# Antibody variants against a Ferrovibrio copper-binding protein

The target is a copper-binding protein from Ferrovibrio sp., possibly a single domain of it. Its site spans several strands and adjoining loops, combining charged side chains with a methionine-rich patch.

Target sequence: MKKLILATALFLALGGTGLDAFAQMMGKGEGEIRKVDKEASKITIKHGPIEGMDMPGMTMVFQVRDPGLLDKAKVGETVNFTVTKDSGAMVVTSVEPKK

Starting antibody Fv: VH: EVKLLESGGGLVQPGGSQKLSCAASGFTFSDYPMSWVRQAPGKGLEWIGEINLDGSTTNYTPSLKDKFIISRDNAKNTLYLQMSKVRSEDTALYYCARMDITELDYWGQGTTLTVSS VL: DIVMTQAAFSNPVTLGTSASISCRSSKSLVGYDGNTQLYWYLQKPGQSPQLLIYQLSNRASGVPDRFSSSGSGTDFTLRISRVEAEDVGVYYCAQAYNLTITFGGGTKLEIK

Structure prediction before any mutation:
Amino acid sequence: MKKLILATALFLALGGTGLDAFAQMMGKGEGEIRKVDKEASKITIKHGPIEGMDMPGMTMVFQVRDPGLLDKAKVGETVNFTVTKDSGAMVVTSVEPKK
Amino acid sequence: EVKLLESGGGLVQPGGSQKLSCAASGFTFSDYPMSWVRQAPGKGLEWIGEINLDGSTTNYTPSLKDKFIISRDNAKNTLYLQMSKVRSEDTALYYCARMDITELDYWGQGTTLTVSS
Amino acid sequence: DIVMTQAAFSNPVTLGTSASISCRSSKSLVGYDGNTQLYWYLQKPGQSPQLLIYQLSNRASGVPDRFSSSGSGTDFTLRISRVEAEDVGVYYCAQAYNLTITFGGGTKLEIK
């Protein structure tokens, strides 16, 4: 039996961009920014239900990986945002003013 | 010194309308969400609802949603509570409160609304 | 809807001793971010409410360290060490887990 074939298939499967994982875990929400913490890379949003996730409306702290997102975020602003679940953390991936 | 001063209470008849005001000073009013809370005589606290910084979004206790309208005028540093179709059960002391994220960190002294029976 | 339950009265306490005030929620107040959305307010006789504790265990500005709060996702306790005469009043727990705030019925602390 040749074990090398299984190892090669696994490496090729891991070489993807991870788009399928993001698509499966991506949520869309709407809410008000209540706090921006640039030093901790966190944003607090009081939001309605998150579409694509089983999450009701609440106020919670999200992680942010993109520092440019935090520079654009303003406390008090009502936004549309996207969020993904990454390693047990909720990460905001985009923020846009609601018009 | 953060100060919140409610006004506009008094005696109203059942079925009437009333508008309460809360004058804010000692802080940048437009930087904070605000809440209204009421307390019937001898009873506990009941949260009415909140309004965000620019007034574009409100949240209410669901059973009170159709009775109350919260608004604000940031140019006048004033929070408002519009009441309609008041009943004797609406007799209460009405507080405004400043919010820090979600907690009510400063409260006014309240204004009393009395609905004649 | 989340229901917050408190007993209306605590047992009267002797000045300088400890008191405990219990609160129970009908569902877990632990948010998806791991923060517990439980709050304590004190209303002294003839006064407006004041914030004591936010997010389970954080004391508000100016609150003495003899006030502490702990709990699980549904069962919470406010502890007051070395009770003073100024601690008399009604203690309210509150949830802010969802988009609303719900107070408990309040627990009156009495000095014997």

Residues are numbered sequentially along each chain, without an antibody numbering scheme. All structures and binding changes are computed predictions, none checked by experiment. Each variant is built on and compared with the working design, the best so far.

## 1. Heavy T57R/T102D

Heavy T57 grazes target T78, and heavy T102 rests against target T59. The variant ranks higher and becomes the working design. R57 forms a salt bridge with target E30, while D102 bridges target R34 and K46 and hydrogen-bonds to T59. Charge pairing probably outweighs a lost backbone hydrogen bond from light L99 to target K46.

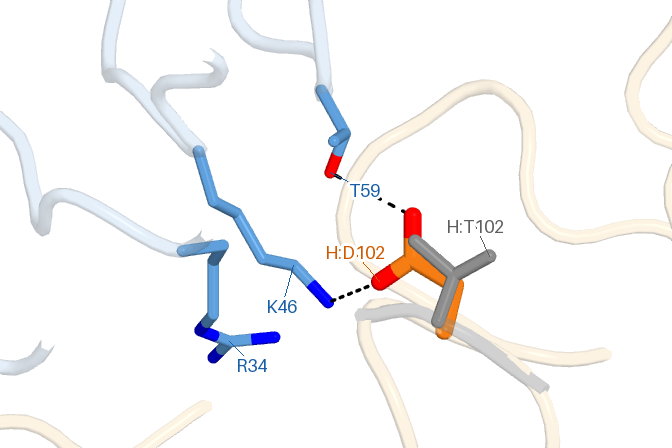
Heavy T102D beside target R34, K46 and T59, with the old side chain gray, the new orange and target residues blue. These views use one predicted model apiece and draw its polar contacts as dashes; the text counts only contacts that most of the models share.

## 2. Light Y32S/Y97T

Light Y32 covers target M55, P56, M58 and M60 and hydrogen-bonds to the target D54 backbone; light Y97 brushes target G57 and M58. Computed binding goes down sharply. S32 retains only M55 and M60, and heavy D102 loses its bridge to target R34. Serine is probably too small to cover the methionines.

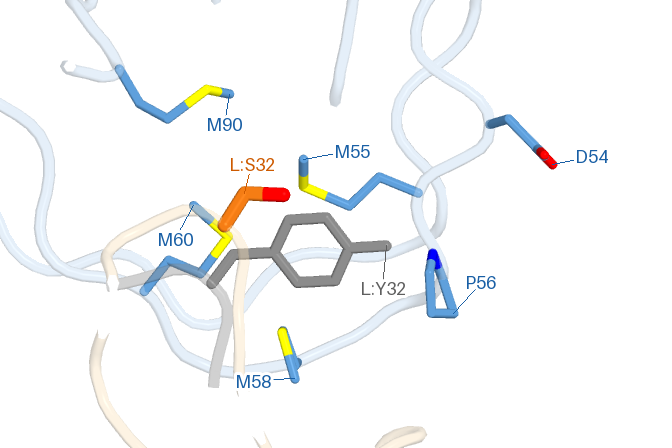
Light Y32S with target D54, M55, P56, M58 and M60.

## 3. Heavy P33I/L53P, light D33G

Heavy P33 lies against target R34, and heavy L53 against target V75 and G76. Light D33 contacts target M60 and V61, hydrogen-bonding to the latter's backbone. The variant ranks far lower. No reliable complex is predicted, so contacts cannot explain the drop.

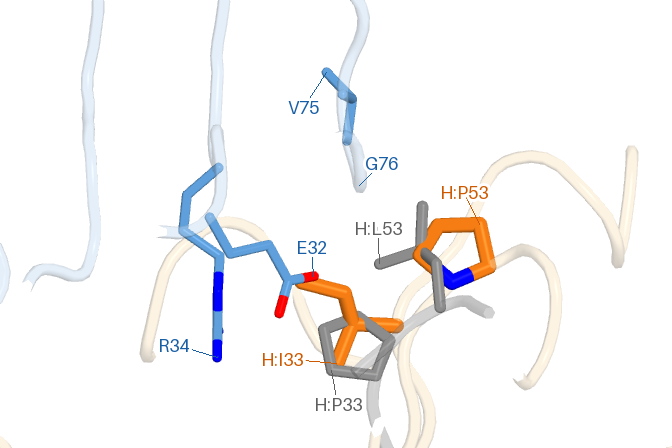
Heavy L53P/P33I with target E32, R34, V75 and G76.

## 4. Heavy S56N/I101Y, light D33V

Heavy S56 skims target T78, heavy I101 nestles against target R34 and K35, and light D33 holds the target V61 backbone. Computed binding goes down steeply. The pose is uncertain, although valine's side chain cannot replace aspartate's hydrogen bond.

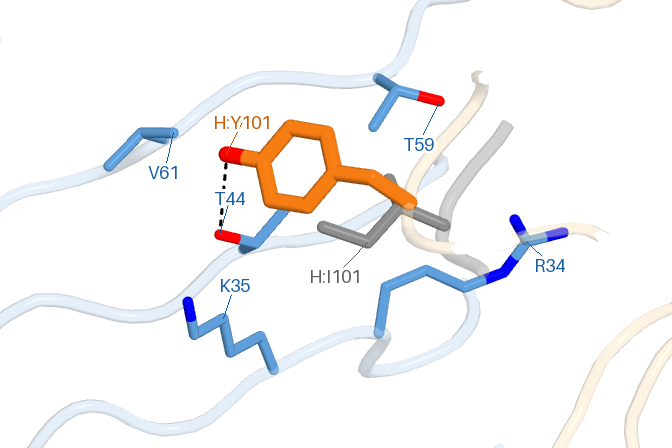
Heavy I101Y with target R34, K35, T44 and V61.

## 5. Heavy L53A, light Y32F

Heavy L53 contacts target V75 and G76, while light Y32 spans the methionines and reaches the target D54 backbone. Ranking far higher, this variant becomes the working design. A53 gains a backbone hydrogen bond to target E32, and heavy D54 gains a hydrogen bond to target T78. F32 keeps the methionine contacts without a hydroxyl. Alanine may let its loop settle closer, but neither edit is tested alone.

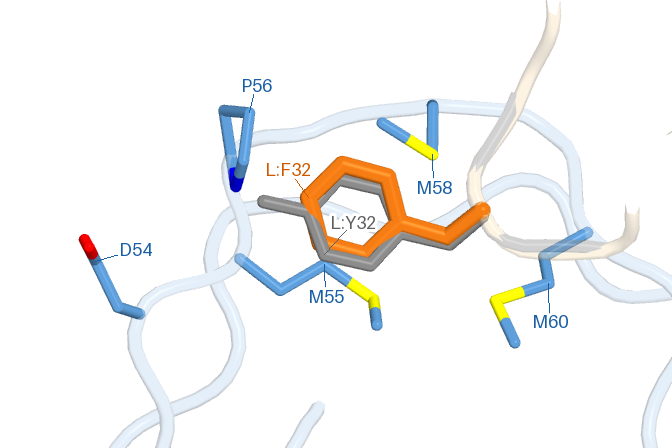
Light Y32F with target D54, M55, P56, M58 and M60.

## 6. Heavy P33K, light F32I

Heavy P33 sits against target R34, and light F32 against the methionines. The variant ranks much lower and yields no dependable pose. Lysine beside arginine could be repulsive, and isoleucine lacks a flat aromatic face, but both explanations are tentative.

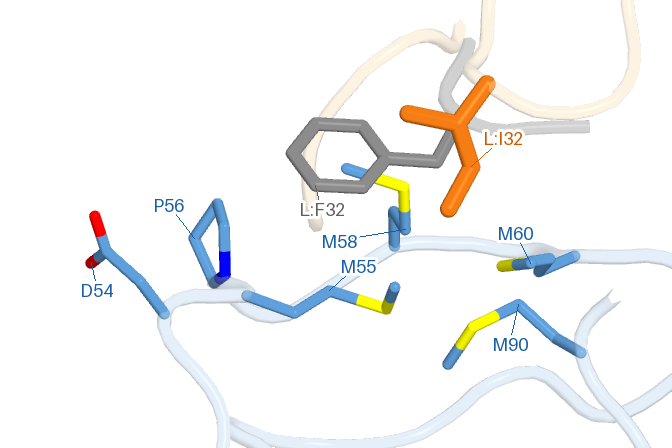
Light F32I, laid onto the earlier design's pose, with target M55, M58 and M60.

## 7. Heavy D31F, light F32W/D33F

Heavy D31 brushes target V75 and G76, light F32 covers the methionines, and light D33 binds the target V61 backbone. Computed binding goes down markedly. F31 and W32 touch the same residues as before, whereas F33 contacts target M60, A89 and M90. Its lost hydrogen bond to V61 is a plausible cost.

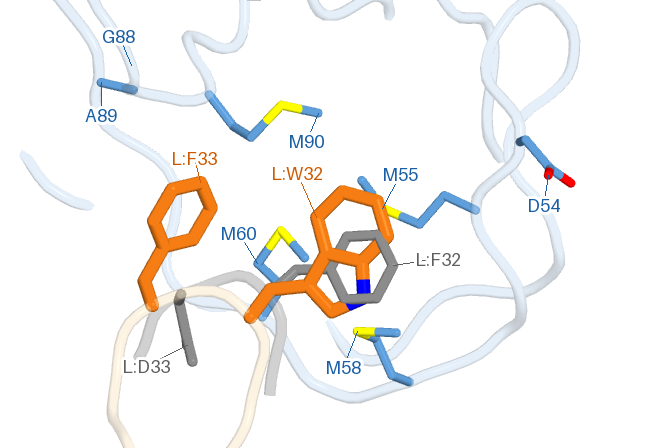
Light F32W/D33F with target M55, M58, M60, A89 and M90.

## 8. Heavy D31K/N52G/I101V

Heavy D31 is peripheral, N52 contacts target E32 and hydrogen-bonds to T78, and I101 lies against target R34 and K35. The variant ranks higher, and all three edits are carried forward. K31 stays peripheral, G52 only grazes E32, and V101 preserves isoleucine's contacts. Heavy R57 now lies against target G31 and T78. Smaller side chains may permit a closer fit, despite heavy D54 approaching the like-charged target E32.

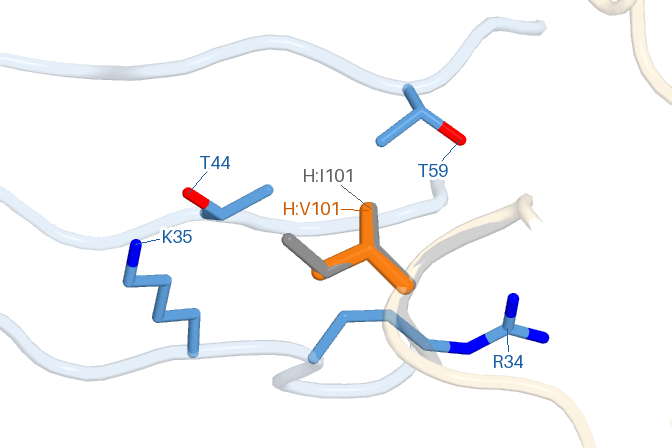
Heavy I101V with target R34, K35, T44 and T59.

## 9. Heavy D54L/M99E

Heavy D54 hydrogen-bonds to target T78 near E32, and heavy M99 just reaches target R34. Computed binding goes down. L54 rests on target G76 and E77, and E99 forms a salt bridge with R34. Because R34 already has acidic partners, another may not repay the lost T78 bond.

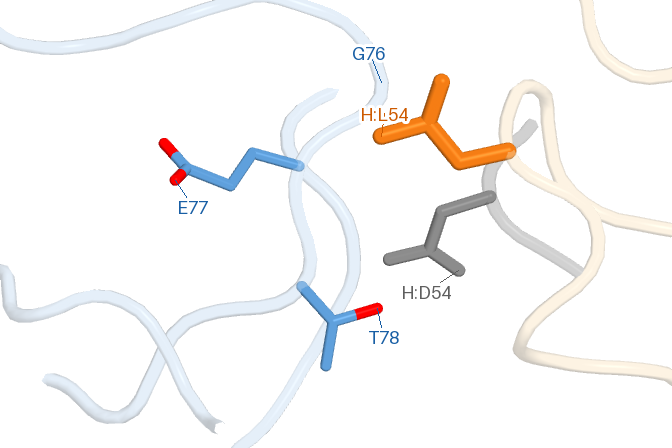
Heavy D54L with target G76, E77 and T78.

## 10. Heavy G52A/V101T, light D33N

Heavy G52 skims target E32, heavy V101 contacts target R34 and K35, and light D33 meets target M60 and V61. The variant ranks far lower. A52 now presses against E32, while T101 and N33 keep their hydrogen bonds but lose their packing. Hydrogen bonds alone seem insufficient here.

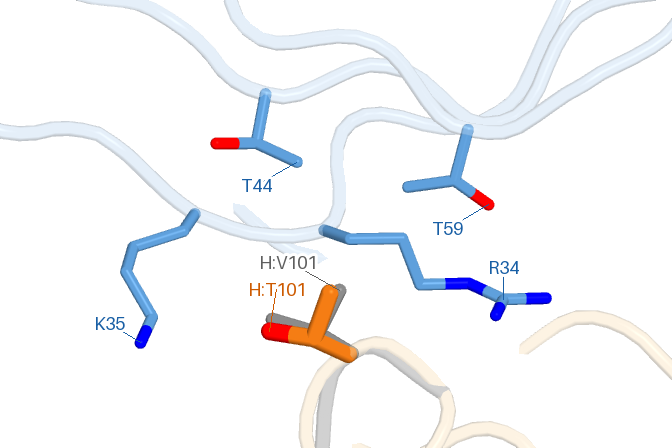
Heavy V101T with target R34, K35, T44 and T59.

## 11. Heavy E50T/V101N

Heavy E50 forms salt bridges with target R34 and K46, and heavy V101 lies along target R34 and K35. Computed binding goes down heavily, with no trustworthy pose. Removing both a complementary charge and a nonpolar surface may destabilize the interface.

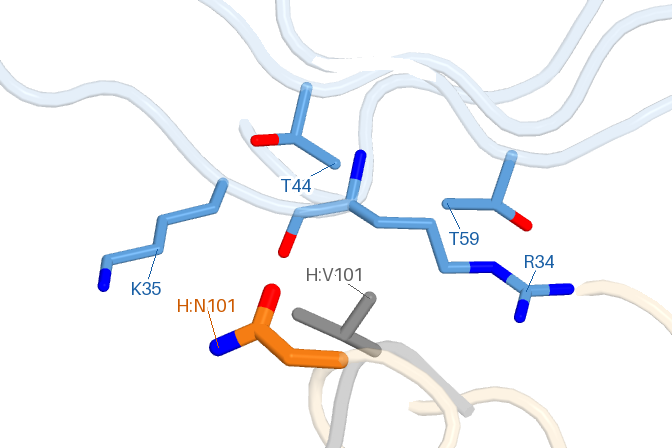
Heavy V101N, laid onto the earlier design's pose, with target R34 and K35.

## 12. Heavy A53K/R57N/V101W

Heavy A53 meets target E32 and G76, R57 pairs with target E30, and V101 contacts target R34 and K35. This combination ranks much lower. K53 adds contact with target V75, N57 trades the salt bridge for a hydrogen bond to target T78, and W101 packs against target T44 and V61 instead. These replacements apparently compensate poorly.

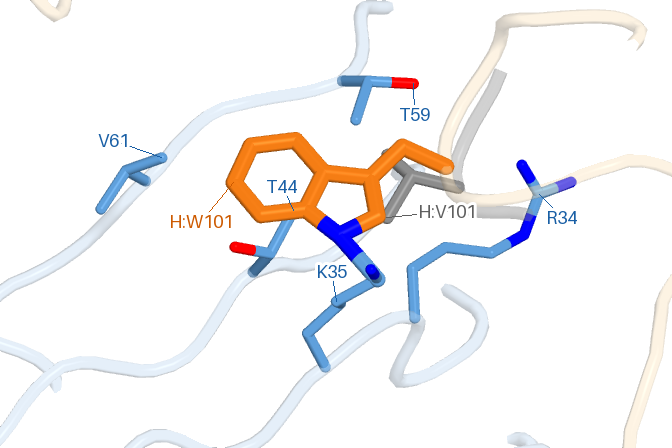
Heavy V101W with target R34, K35, T44 and V61.

## 13. Heavy P33N/D102T

Heavy P33 touches target R34, and heavy D102 bridges target R34 and K46. Computed binding goes down sharply. N33 hydrogen-bonds to target E32 and R34, but T102 merely rests on target T59. Heavy E50 and V101 also lose their bonds to R34, suggesting that the network around this arginine is interdependent.

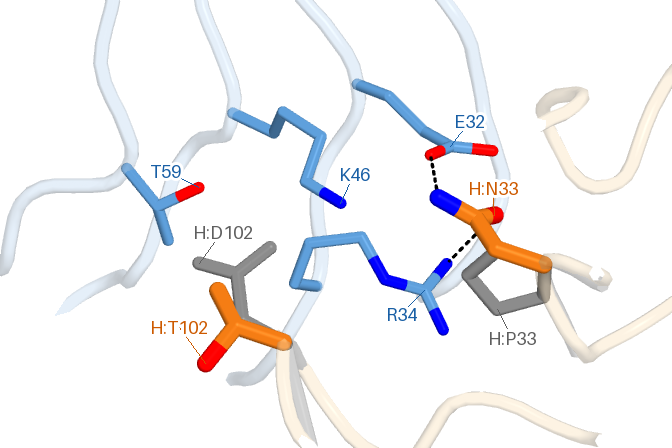
Heavy D102T/P33N with target E32, R34, K46 and T59.

## 14. Heavy R57Y/V101L

Heavy R57 pairs with target E30, and heavy V101 contacts target R34 and K35. The variant ranks far lower. Y57 makes only glancing contacts, and L101 exchanges K35 for target T44. The missing salt bridge and altered fit may both contribute.

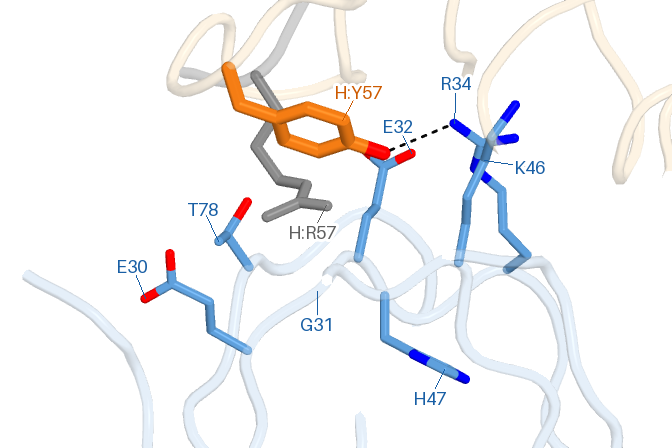
Heavy R57Y with target E30, G31, R34, K46 and T78.

## 15. Heavy A53K, light N35V

Heavy A53 meets target E32 and G76, while light N35 brushes target V61. Computed binding goes down steeply. K53 adds a hydrogen bond to the target V75 backbone, but V35 makes no lasting contact and heavy D54 loses its bond to target T78. Lysine's bulk may disturb its loop.

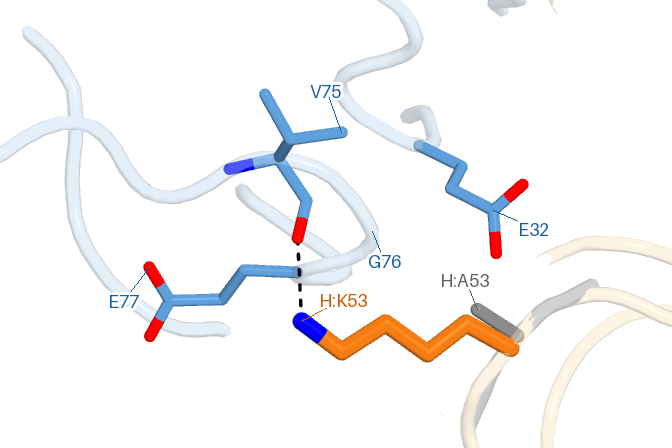
Heavy A53K with target E32, V75, G76 and E77.

## 16. Heavy A53K/V101I

Heavy A53 adjoins target E32 and G76, and heavy V101 adjoins target R34 and K35. The variant ranks much lower. K53 again reaches the target V75 backbone and I101 matches valine's contacts, so contacts do not explain the drop. Lysine is the likelier cause, since earlier working designs tolerate I101.

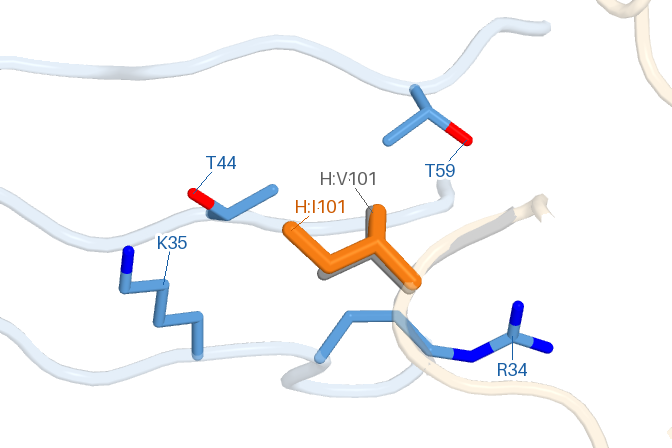
Heavy V101I with target R34, K35, T44 and T59.

## 17. Heavy P33V, light D33G

Heavy P33 rests on target R34, and light D33 holds target M60 and V61. Computed binding goes down substantially. V33 preserves the R34 contact, whereas G33 has no stable partner. Losing aspartate probably matters, although proline may also shape its loop.

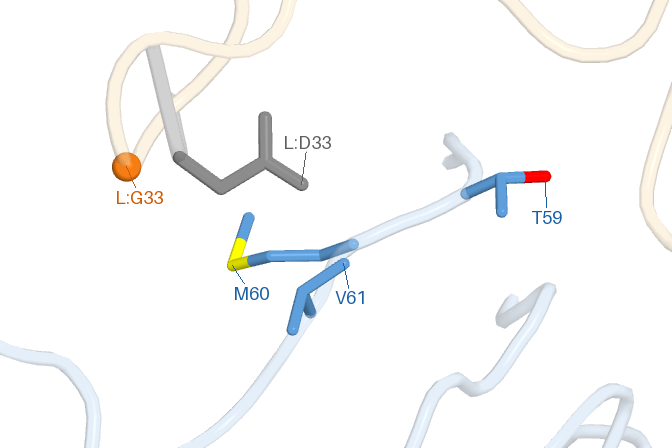
Light D33G with target T59, M60 and V61.

## 18. Heavy R57K, light L99W

Heavy R57 pairs with target E30, and light L99 contacts target K46, G57 and M58. The variant ranks lower. W99 gains a backbone hydrogen bond to K46 and trades M58 for target G48, while K57 disengages. Arginine's reach and broad charged tip may suit E30 better.

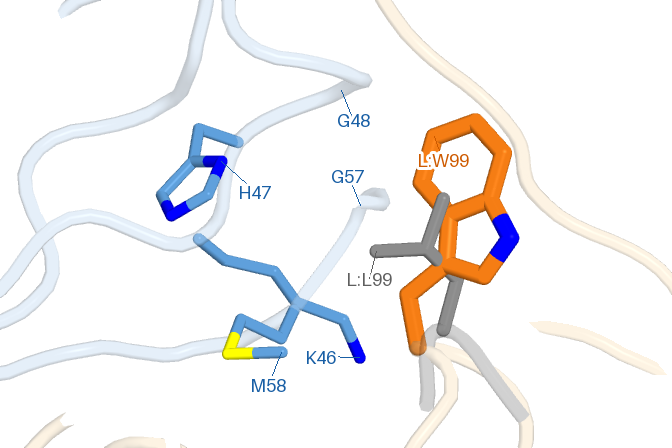
Light L99W with target K46, G48, G57 and M58.

## What the predictions favor

Variant 8 is the best overall, ranking far higher than the start with a confidently predicted interface. It carries heavy D31K/N52G/L53A/T57R/I101V/T102D and light Y32F.

Final sequence: VH: EVKLLESGGGLVQPGGSQKLSCAASGFTFSKYPMSWVRQAPGKGLEWIGEIGADGSRTNYTPSLKDKFIISRDNAKNTLYLQMSKVRSEDTALYYCARMDVDELDYWGQGTTLTVSS VL: DIVMTQAAFSNPVTLGTSASISCRSSKSLVGFDGNTQLYWYLQKPGQSPQLLIYQLSNRASGVPDRFSSSGSGTDFTLRISRVEAEDVGVYYCAQAYNLTITFGGGTKLEIK

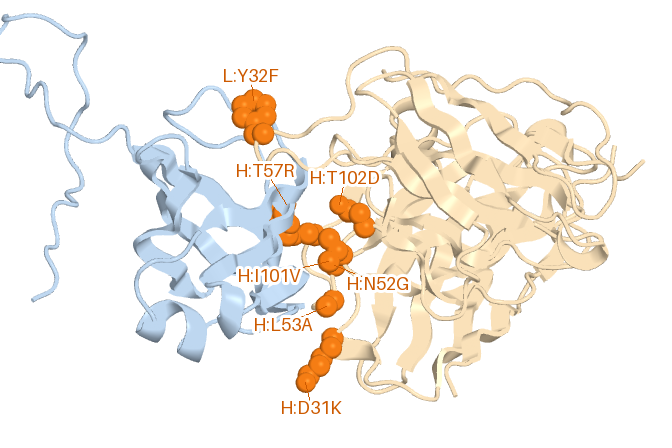
The final complex, with the target pale blue, the binder pale orange and side chains differing from the start as orange spheres.

Because every variant combines edits, individual preferences remain inferences. Around target R34 and K46, the predictions favor acids at heavy 50 and 102, proline at heavy 33 and a compact, branched nonpolar residue at heavy 101. Along target E30, E32, G76 and T78, they favor arginine at heavy 57, small residues at heavy 52 and 53, and a hydrogen-bonding aspartate at heavy 54. The target methionines suit phenylalanine at light 32 and leucine at light 99, with aspartate at light 33 holding the target V61 backbone.

The predictions argue against lysine at heavy 53, polar or bulky residues at heavy 101, losing the ring at light 32, and replacing light D33 or the residues that form the final design's salt bridges.